# A nanobody against a STAS/SEC14 domain-containing protein

A phenylalanine, with its broad, nonpolar ring, sits in a helix of our target, a STAS/SEC14 domain-containing protein from Cytophagales. Nearby loops mix hydrophobic and polar side chains.

Target sequence: MSKESLYKQSNVEVSYDTDNSAIYIYWKGFVMLDDFKDAMLKALDFYTEKKALHWIIDQTERQAVHPKVNEWVLEEFYPKLLDATQKDAKMAVIVPKDVFGRFSMKNQTEGLTKKFEEMIPYQYFQSFSEVVRWLS

Starting nanobody (VHH) sequence: QVQLVETGGGLVQAGGSLRLSCAASGNTISNYYMGWFRQAPGKQRELVAAINPYDITNYADSVKGRFTISRDNTKGSVYLQMNSLKPEDTAVYYCAAQRSGIGGDRPLYWGRGTQVTVSS

A model of the two together, with the target as the first chain:
């Protein structure tokens, strides 16, 4: 992989994908609120530091996130992301493999999807190879 | 291993209510995702309600606001309260379980199902 690991915890790894000029976030299992906040804020710092263009959110091994995540994203994170987002940036989300993970993601992100679509091209994918094609 | 047995299905008129129960045995369900799937004749089985170990619930759009999933870890049971039932809710309802967490095999365990029939 051409990814440089930047931040790693048991439920998340944040990397810089040099080939795609993207911050790559890999989520695993159940994600607690504080872990989510810490990882996303660090990812935003790395986005600026690395002068990354795109975002890739890999949820293939994700099961669920804490219910307060959506509120925090809308109230605290989204304004920061809006300020930092580069022109022509795209955000790709790779969906969970597990049926419960996919079901949870759909239910938890419906309102978030609309907000992100207002700011940035935002699309769901089944695999990383699909993402690479879309980013090129 | 987890064994799941559903009860509470039956025939009900449109607009009525039913409460399904799922009894789990073999392991505690406290660290499991639990869900209710349904399958109408000639259709694929679909997930309609799910609850995780932290009691976070999710629903299919078609049942949102009408169905409520809950769990009782002490009794090892999962419930589906179904209100304002419609003929299109007619299906065999299956309880399902999958261990939450990272790594290892996480098979989906299934009950045998219970028939729900909603007459117009």
């Amino acid at each position: 992989m051409s990814k440089e690991s930047l931040y790693k915890q048991s439920n998340v790894e944040v990397s810089y994908d040099t080939d795609n000029s993207a911050i790559y976030i890999y989520w695993k299992g159940f994600v607690m609120l504080d872990d989510f906040k810490d990882a996303m804020l660090k990812a935003l710092d790395f986005y600026t530091e690395k002068k990354a263009l795109h975002w890739i959110i890999d949820q293939t091994e994700r099961q669920a996130v804490h219910p307060k995540v959506n509120e925090w994203v809308l109230e605290e994170f989204y304004p920061k992301l809006l300020d930092a987002t580069q022109k022509d940036a795209k955000m790709a989300v790779i969906v969970p493999k597990d049926v419960f993970g996919r079901f949870s993601m759909k239910n938890q992100t419906e309102g978030l999807t609309k907000k992100f679509e207002e700011m940035i091209p935002y699309q769901y994918f089944q695999s990383f190879s699909e993402v690479v094609r879309w980013l090129s | 291993q987890v064994q799941l047995v559903e009860t509470g299905g039956g025939l009900v008129q449109a607009g009525g209510s039913l409460r399904l129960s799922c009894a789990a045995s073999g392991n505690t369900i406290s660290n499991y995702y639990m869900g209710w799937f349904r399958q109408a004749p000639g259709k694929q089985r679909e997930l309609v309600a799910a609850i995780n170990p932290y009691d976070i619930t999710n629903y299919a759009d078609s049942v949102k606001g009408r169905f409520t999933i809950s769990r009782d870890n002490t009794k090892g049971s999962v419930y589906l309260q179904m209100n304002s039932l419609k003929p299109e809710d007619t299906a065999v309802y299956y309880c399902a379980a999958q261990r939450s967490g990272i790594g290892g095999d996480r098979p989906l365990y299934w009950g045998r199902g219970t028939q729900v029939t909603v007459s117009s």

That phenylalanine is target F100. Numbering runs sequentially along each chain and follows no antibody scheme. Every structure and binding outcome here is a computational prediction, and none comes from an assay. Each variant is made from, and compared with, the best design so far, called the template. The first template is the starting nanobody, which cannot be placed reliably on the target.

## The three binding loops

The first change is I56Q+Y59T, in CDR2, and the predicted hold on the target is looser. Both substitutions put polar side chains in place of more hydrophobic ones. Neither design docks convincingly, so contacts cannot explain the result.

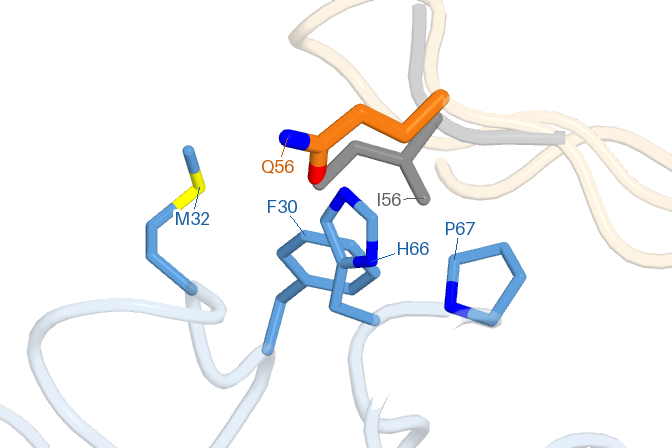
I56Q near target F30, M32, H66 and P67, with the old binder laid onto the new pose; the old side chain is gray, the new one orange and target residues blue. Here and below, any dashes link polar atoms that lie close in one sampled model; only those that persist from model to model count as bonds in the text.

Y33R+S100Q compromises predicted affinity. CDR1 trades an aromatic ring for a positive charge, and CDR3 gains a longer polar side chain. The binding geometry remains uncertain, as does the cause.

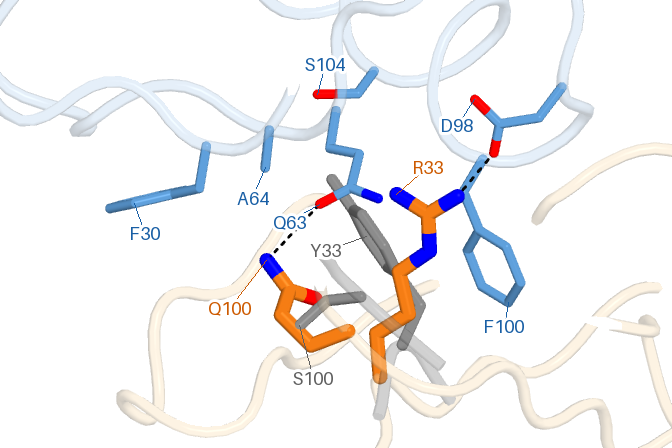
Y33R+S100Q near target F30, Q63, D98 and F100.

With Y33V+Y59M, computed binding goes down. Replacing these CDR1 and CDR2 tyrosines with nonpolar side chains still yields no dependable interface to interpret, and the starting sequence remains the template.

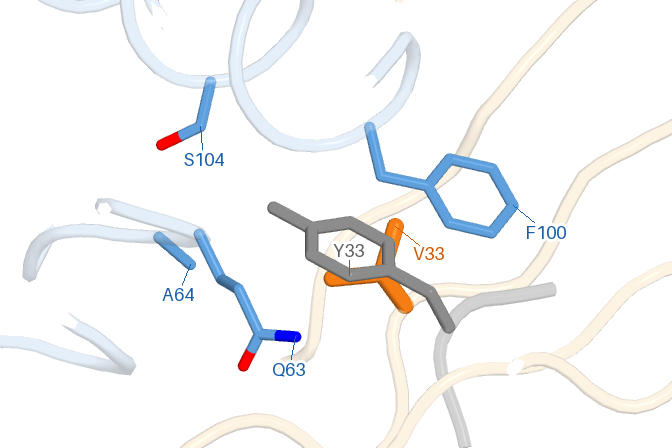
Y33V near target Q63, A64, F100 and S104.

The binder is changed by Y33I+N52L+Q98E, and what follows is enhanced predicted binding. A defined pose now appears. I33 in CDR1 rests against target Q63 and F100, and L52 in CDR2 against target F30 and A64. In CDR3, E98 hydrogen-bonds to target Q63 and contacts F100, despite the nearby negative charge of target D98.

Aliphatic side chains plausibly suit the two phenylalanines, while a carboxylate can accept a hydrogen bond from glutamine. No substitution can be credited alone, and all three enter the template.

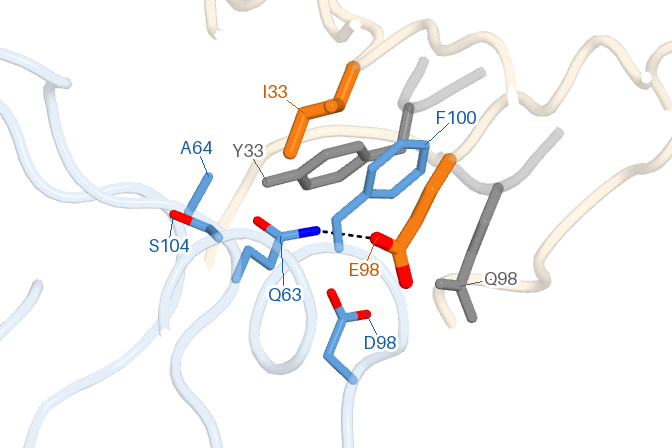
Y33I+Q98E near target Q63, A64, D98 and F100.

## The helical face and the Q63 loop

Under N58L+G103N, the modelled interaction is strongly favoured. In CDR2, N58 only grazes target S104, whereas L58 nestles against P67, F103 and S104. CDR3 position 103 makes no lasting contact before or after. Burial of leucine against the proline and phenylalanine rings is therefore the likelier explanation, though it is not tested separately. Both substitutions are carried forward.

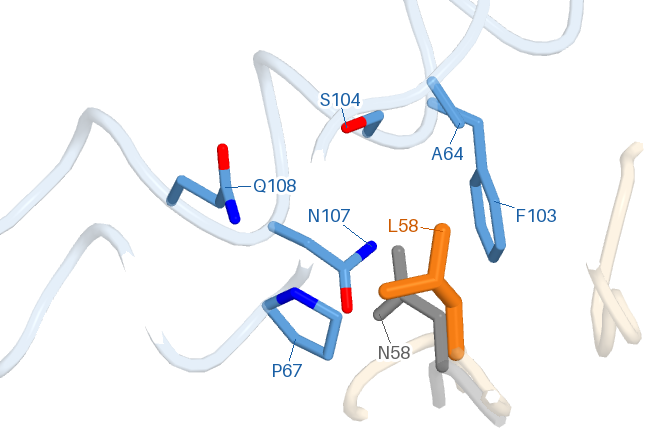
N58L near target P67, F103, S104 and N107.

For Y54A+E98K, predicted affinity is greatly decreased relative to the template. Alanine gives up most of binder Y54's contact with target M32. K98 gains a salt bridge to target D98 but loses the hydrogen bond to Q63, while binder R106 loses its contacts with target E61 and Q63. Disruption around Q63 may outweigh the new charge pair, so an apparent repulsion is best judged together with its neighbours.

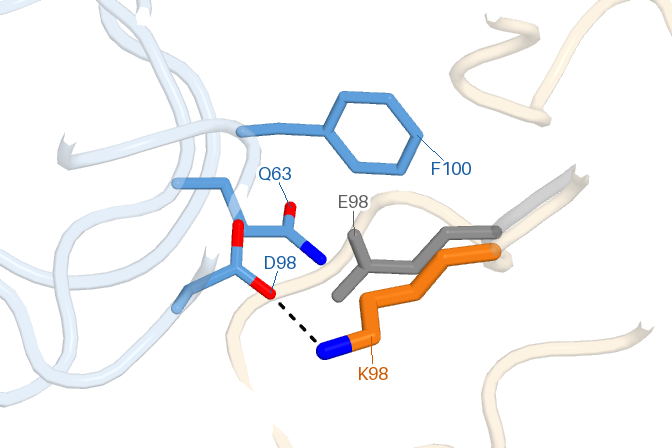
E98K near target Q63, D98 and F100.

The next change is S100A+G101R, in CDR3, and the predicted hold is tighter. Direct contacts hardly differ: binder position 100 still brushes target F30 and Q63, and position 101 keeps its backbone hydrogen bond to Q63. However, binder N103 gains a hydrogen bond to target K28. Replacing a flexible glycine may steady the loop in a useful shape. Both substitutions join the template.

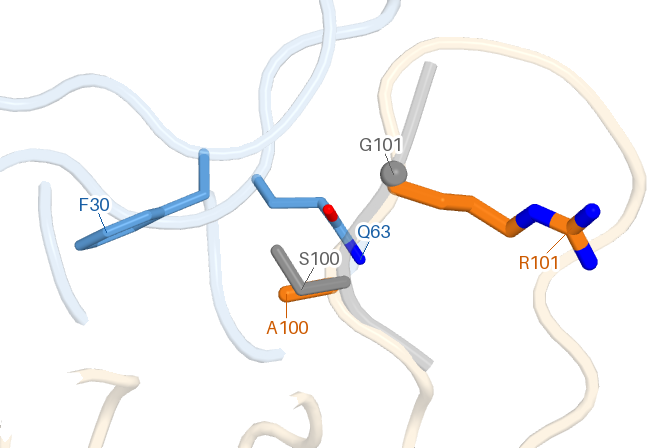
S100A+G101R near target F30 and Q63.

## Around target F100 and along CDR3

G35F+N103E severely compromises predicted affinity. In the template, G35 of CDR1 lies at the edge of target F100 and N103 bonds to target K28; the variant has no reliable pose. Glutamate might be expected to suit a lysine, which casts suspicion on crowding by the new ring, but the two effects are not separated.

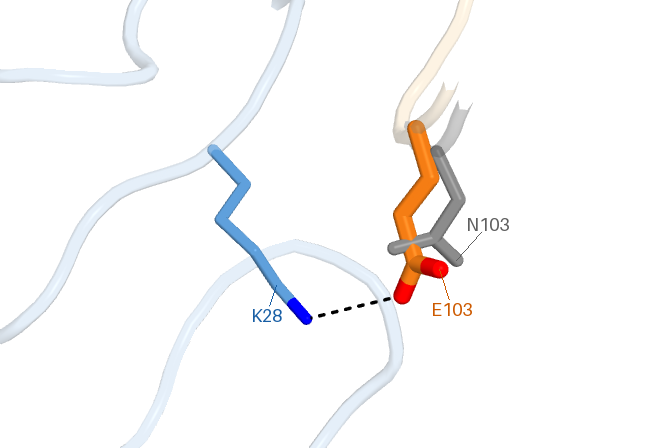
N103E near target K28.

With G35L+R101S, computed binding goes down sharply. Docking again becomes uncertain. Serine could in principle keep R101's backbone bond to target Q63, so this second loss with a bulky binder residue 35 suggests there is little room beside target F100.

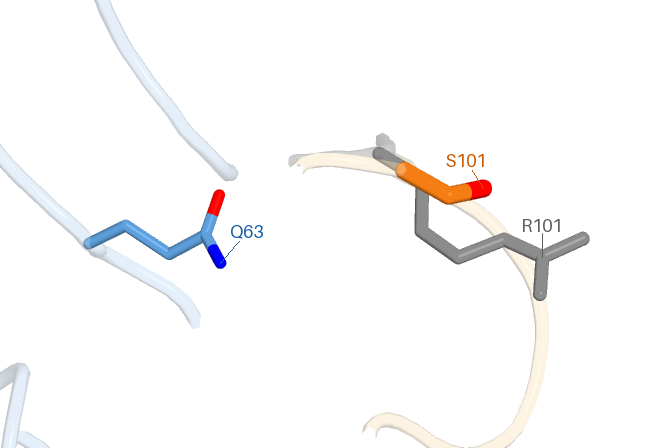
R101S near target Q63.

The binder is changed by I33D+A96F+L108A, and severe impairment of binding is predicted. In the template, I33 and L108 press against target F100 and A96 lightly touches it; the variant cannot be placed with confidence. Adding a charge, adding bulk and removing a leucine could each disturb the nonpolar surroundings of that ring.

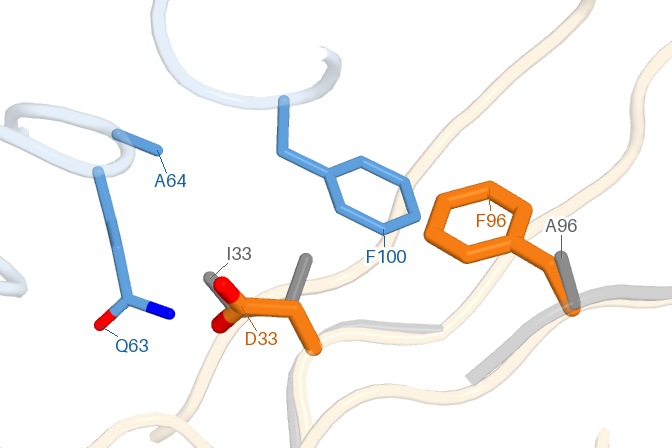
I33D+A96F near target Q63, A64 and F100, with the variant laid onto the template's pose.

Under Y59R+R101P, the modelled interaction is strongly disfavoured. Both positions lose backbone hydrogen bonds, to target N107 and Q63 respectively. Binder A50 also parts from target F103, and binder I102 from target N11 and K28. Proline lacks a backbone NH and restricts loop geometry, so it may reshape CDR3, although R59 could contribute too. The template stays.

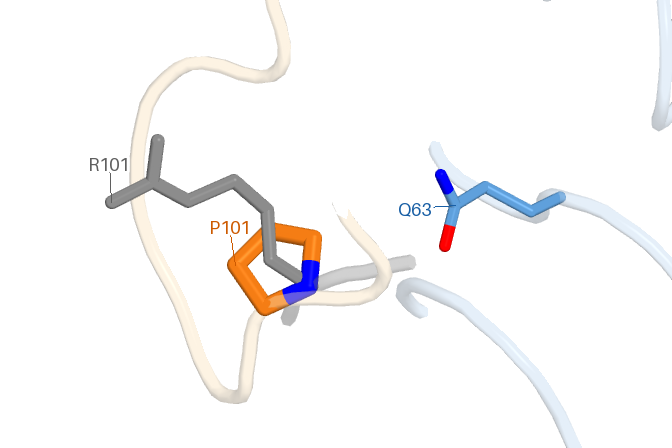
R101P near target Q63.

## CDR2 and the edges of the site

Here the change is I56A+R106K, and the predicted hold is neither appreciably tighter nor looser. In CDR2, A56 retains target H66 and P67 but no longer reaches M32. In CDR3, K106 stays against target Q63 but loses arginine's salt bridge and hydrogen bond to E61. Those contacts may be dispensable, or offset by closer packing of binder A100 against target F30. The variant is not adopted.

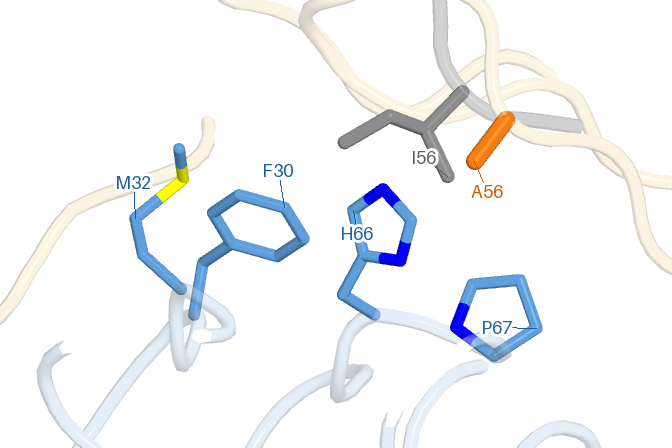
I56A near target F30, M32, H66 and P67.

G35L+L58V greatly compromises predicted affinity. No convincing pose survives. Leucine at binder position 35 may again crowd target F100, while the shorter valine may fail to span target P67, F103, S104 and N107 as the template's L58 does.

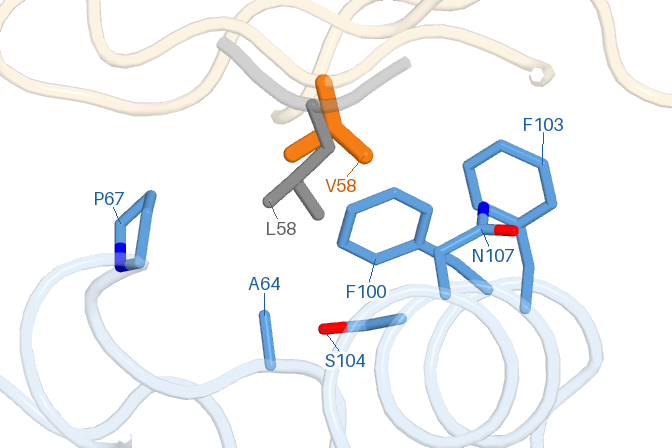
L58V near target P67, F103, S104 and N107.

With L52M+L58T, computed binding goes down. M52 preserves the contacts with target F30 and A64, but T58 keeps only P67, and binder A50 loses target F103. New contacts from binder I56 to target F30 and binder L108 to target V99 apparently do not compensate. Poorer coverage of the helix by the small, polar threonine is a reasonable explanation.

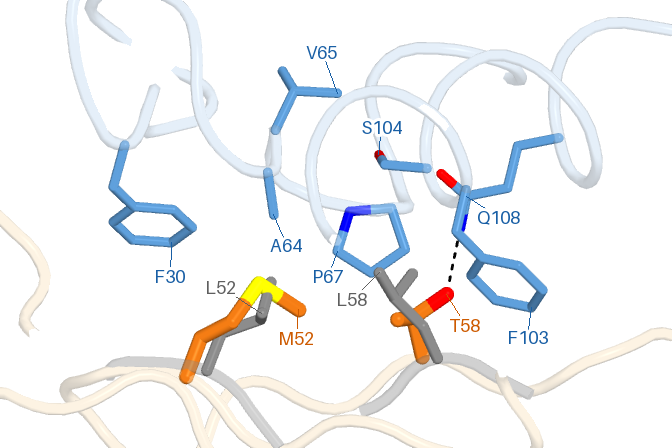
L52M+L58T near target F30, A64, P67 and F103.

The binder is changed by Y59F+R101G, and impaired binding follows in the prediction. Both backbone hydrogen bonds, to target N107 and Q63, persist, but binder N103 loses its bond to target K28. That bond arrives and departs with R101, supporting an indirect role in shaping CDR3. A cost from removing the tyrosine hydroxyl cannot be excluded.

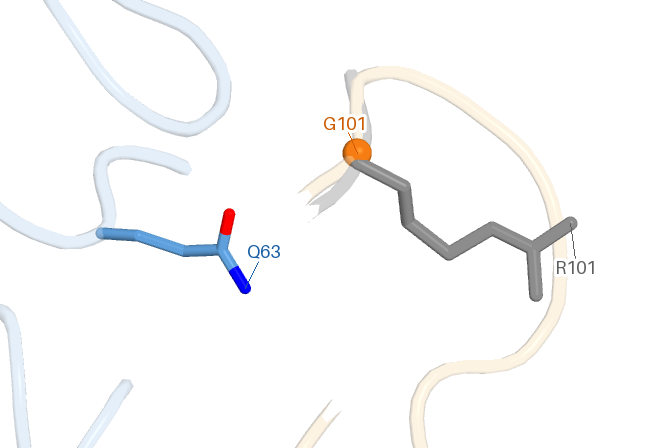
R101G near target Q63.

Under L52I+I56R+L58F, the modelled interaction is heavily disfavoured. I52 loses target A64, and R56 loses target M32 and H66. F58 touches the same target residues as leucine, although the same neighbours need not mean an equally good fit. Altered branching, charge and bulk may together unseat CDR2.

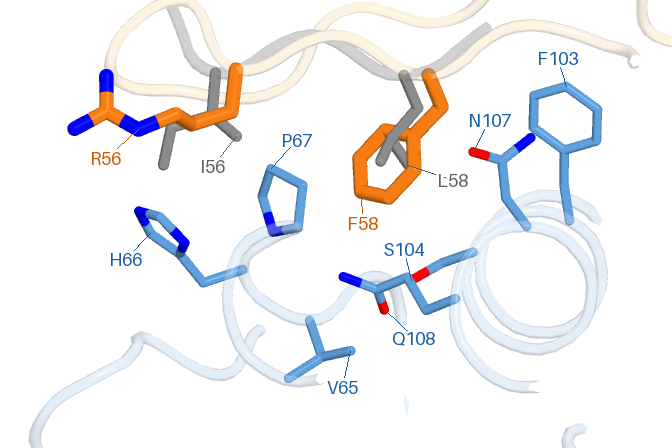
I56R+L58F near target H66, P67, F103 and N107.

For A100R+I102P, predicted affinity falls far below the template's. Before the change, binder A100 skims target F30 and Q63, while I102 lies against target S10, N11 and K28. Afterwards the pose is unreliable. Arginine may be too large here, or proline may bend CDR3 away.

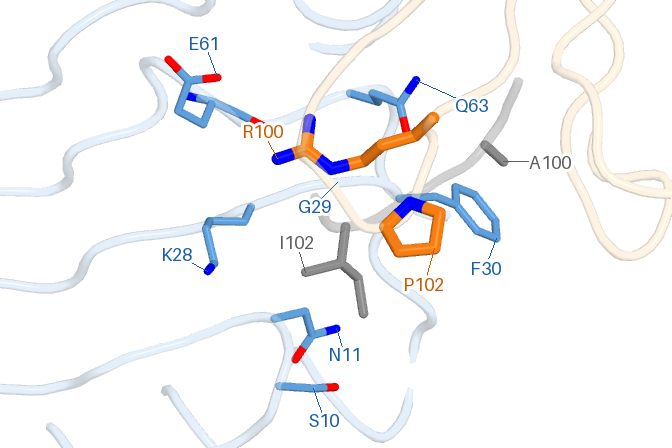
A100R+I102P near target S10, N11, K28, F30 and Q63, with the variant laid onto the template's pose.

With the change I56V+L58M, the predicted hold is looser. V56 keeps target P67 but loses M32 and H66, while M58 keeps target F103 and S104 but loses P67 and N107. Both replacements are hydrophobic, which suggests that shape matters as well as polarity.

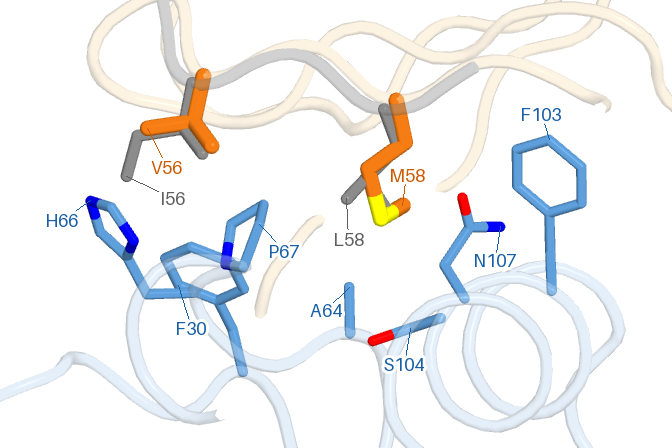
I56V+L58M near target H66, P67, F103, S104 and N107.

## The interface as a whole

The best design is Y33I+N52L+N58L+Q98E+S100A+G101R+G103N. It has a confidently modelled interface and is predicted to bind far better than the starting nanobody.

Final sequence: QVQLVETGGGLVQAGGSLRLSCAASGNTISNYIMGWFRQAPGKQRELVAAILPYDITLYADSVKGRFTISRDNTKGSVYLQMNSLKPEDTAVYYCAAERARINGDRPLYWGRGTQVTVSS

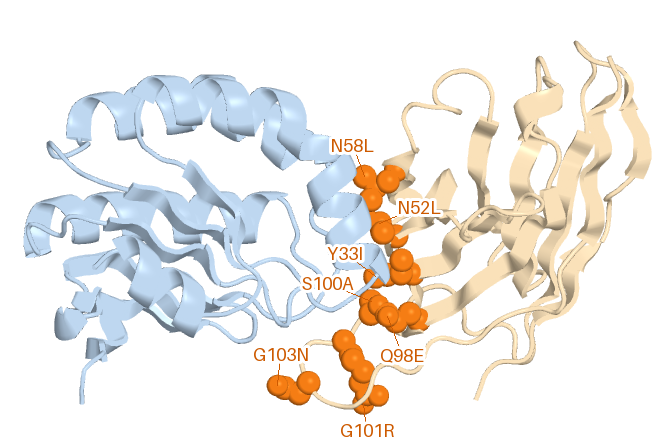
The final complex, with the target pale blue, the binder pale orange and side chains that differ from the start as orange spheres.

The predictions favour a close-fitting, largely nonpolar surface around the target's phenylalanines. Binder I33, F37, L47, A50 and L108 surround target F100, while binder L52 and P53 cover target F30. At binder position 58, leucine appears best suited to target P67, F103, S104 and N107. Every variant replacing it fares worse, though each carries other substitutions.

On the polar side, the predictions favour hydrogen bonds to target Q63 from binder E98 and the backbones of R99 and R101. They also favour a CDR3 shape that brings I102 and N103 to target K28. Binder positions 56 and 106 show some latitude, tolerating alanine and lysine together.

The substitutions to avoid, all inferred from combined changes, are bulk at binder positions 35, 96 and 100, charge at 33, charge reversal at 98, glycine at 101, and proline at 101 or 102.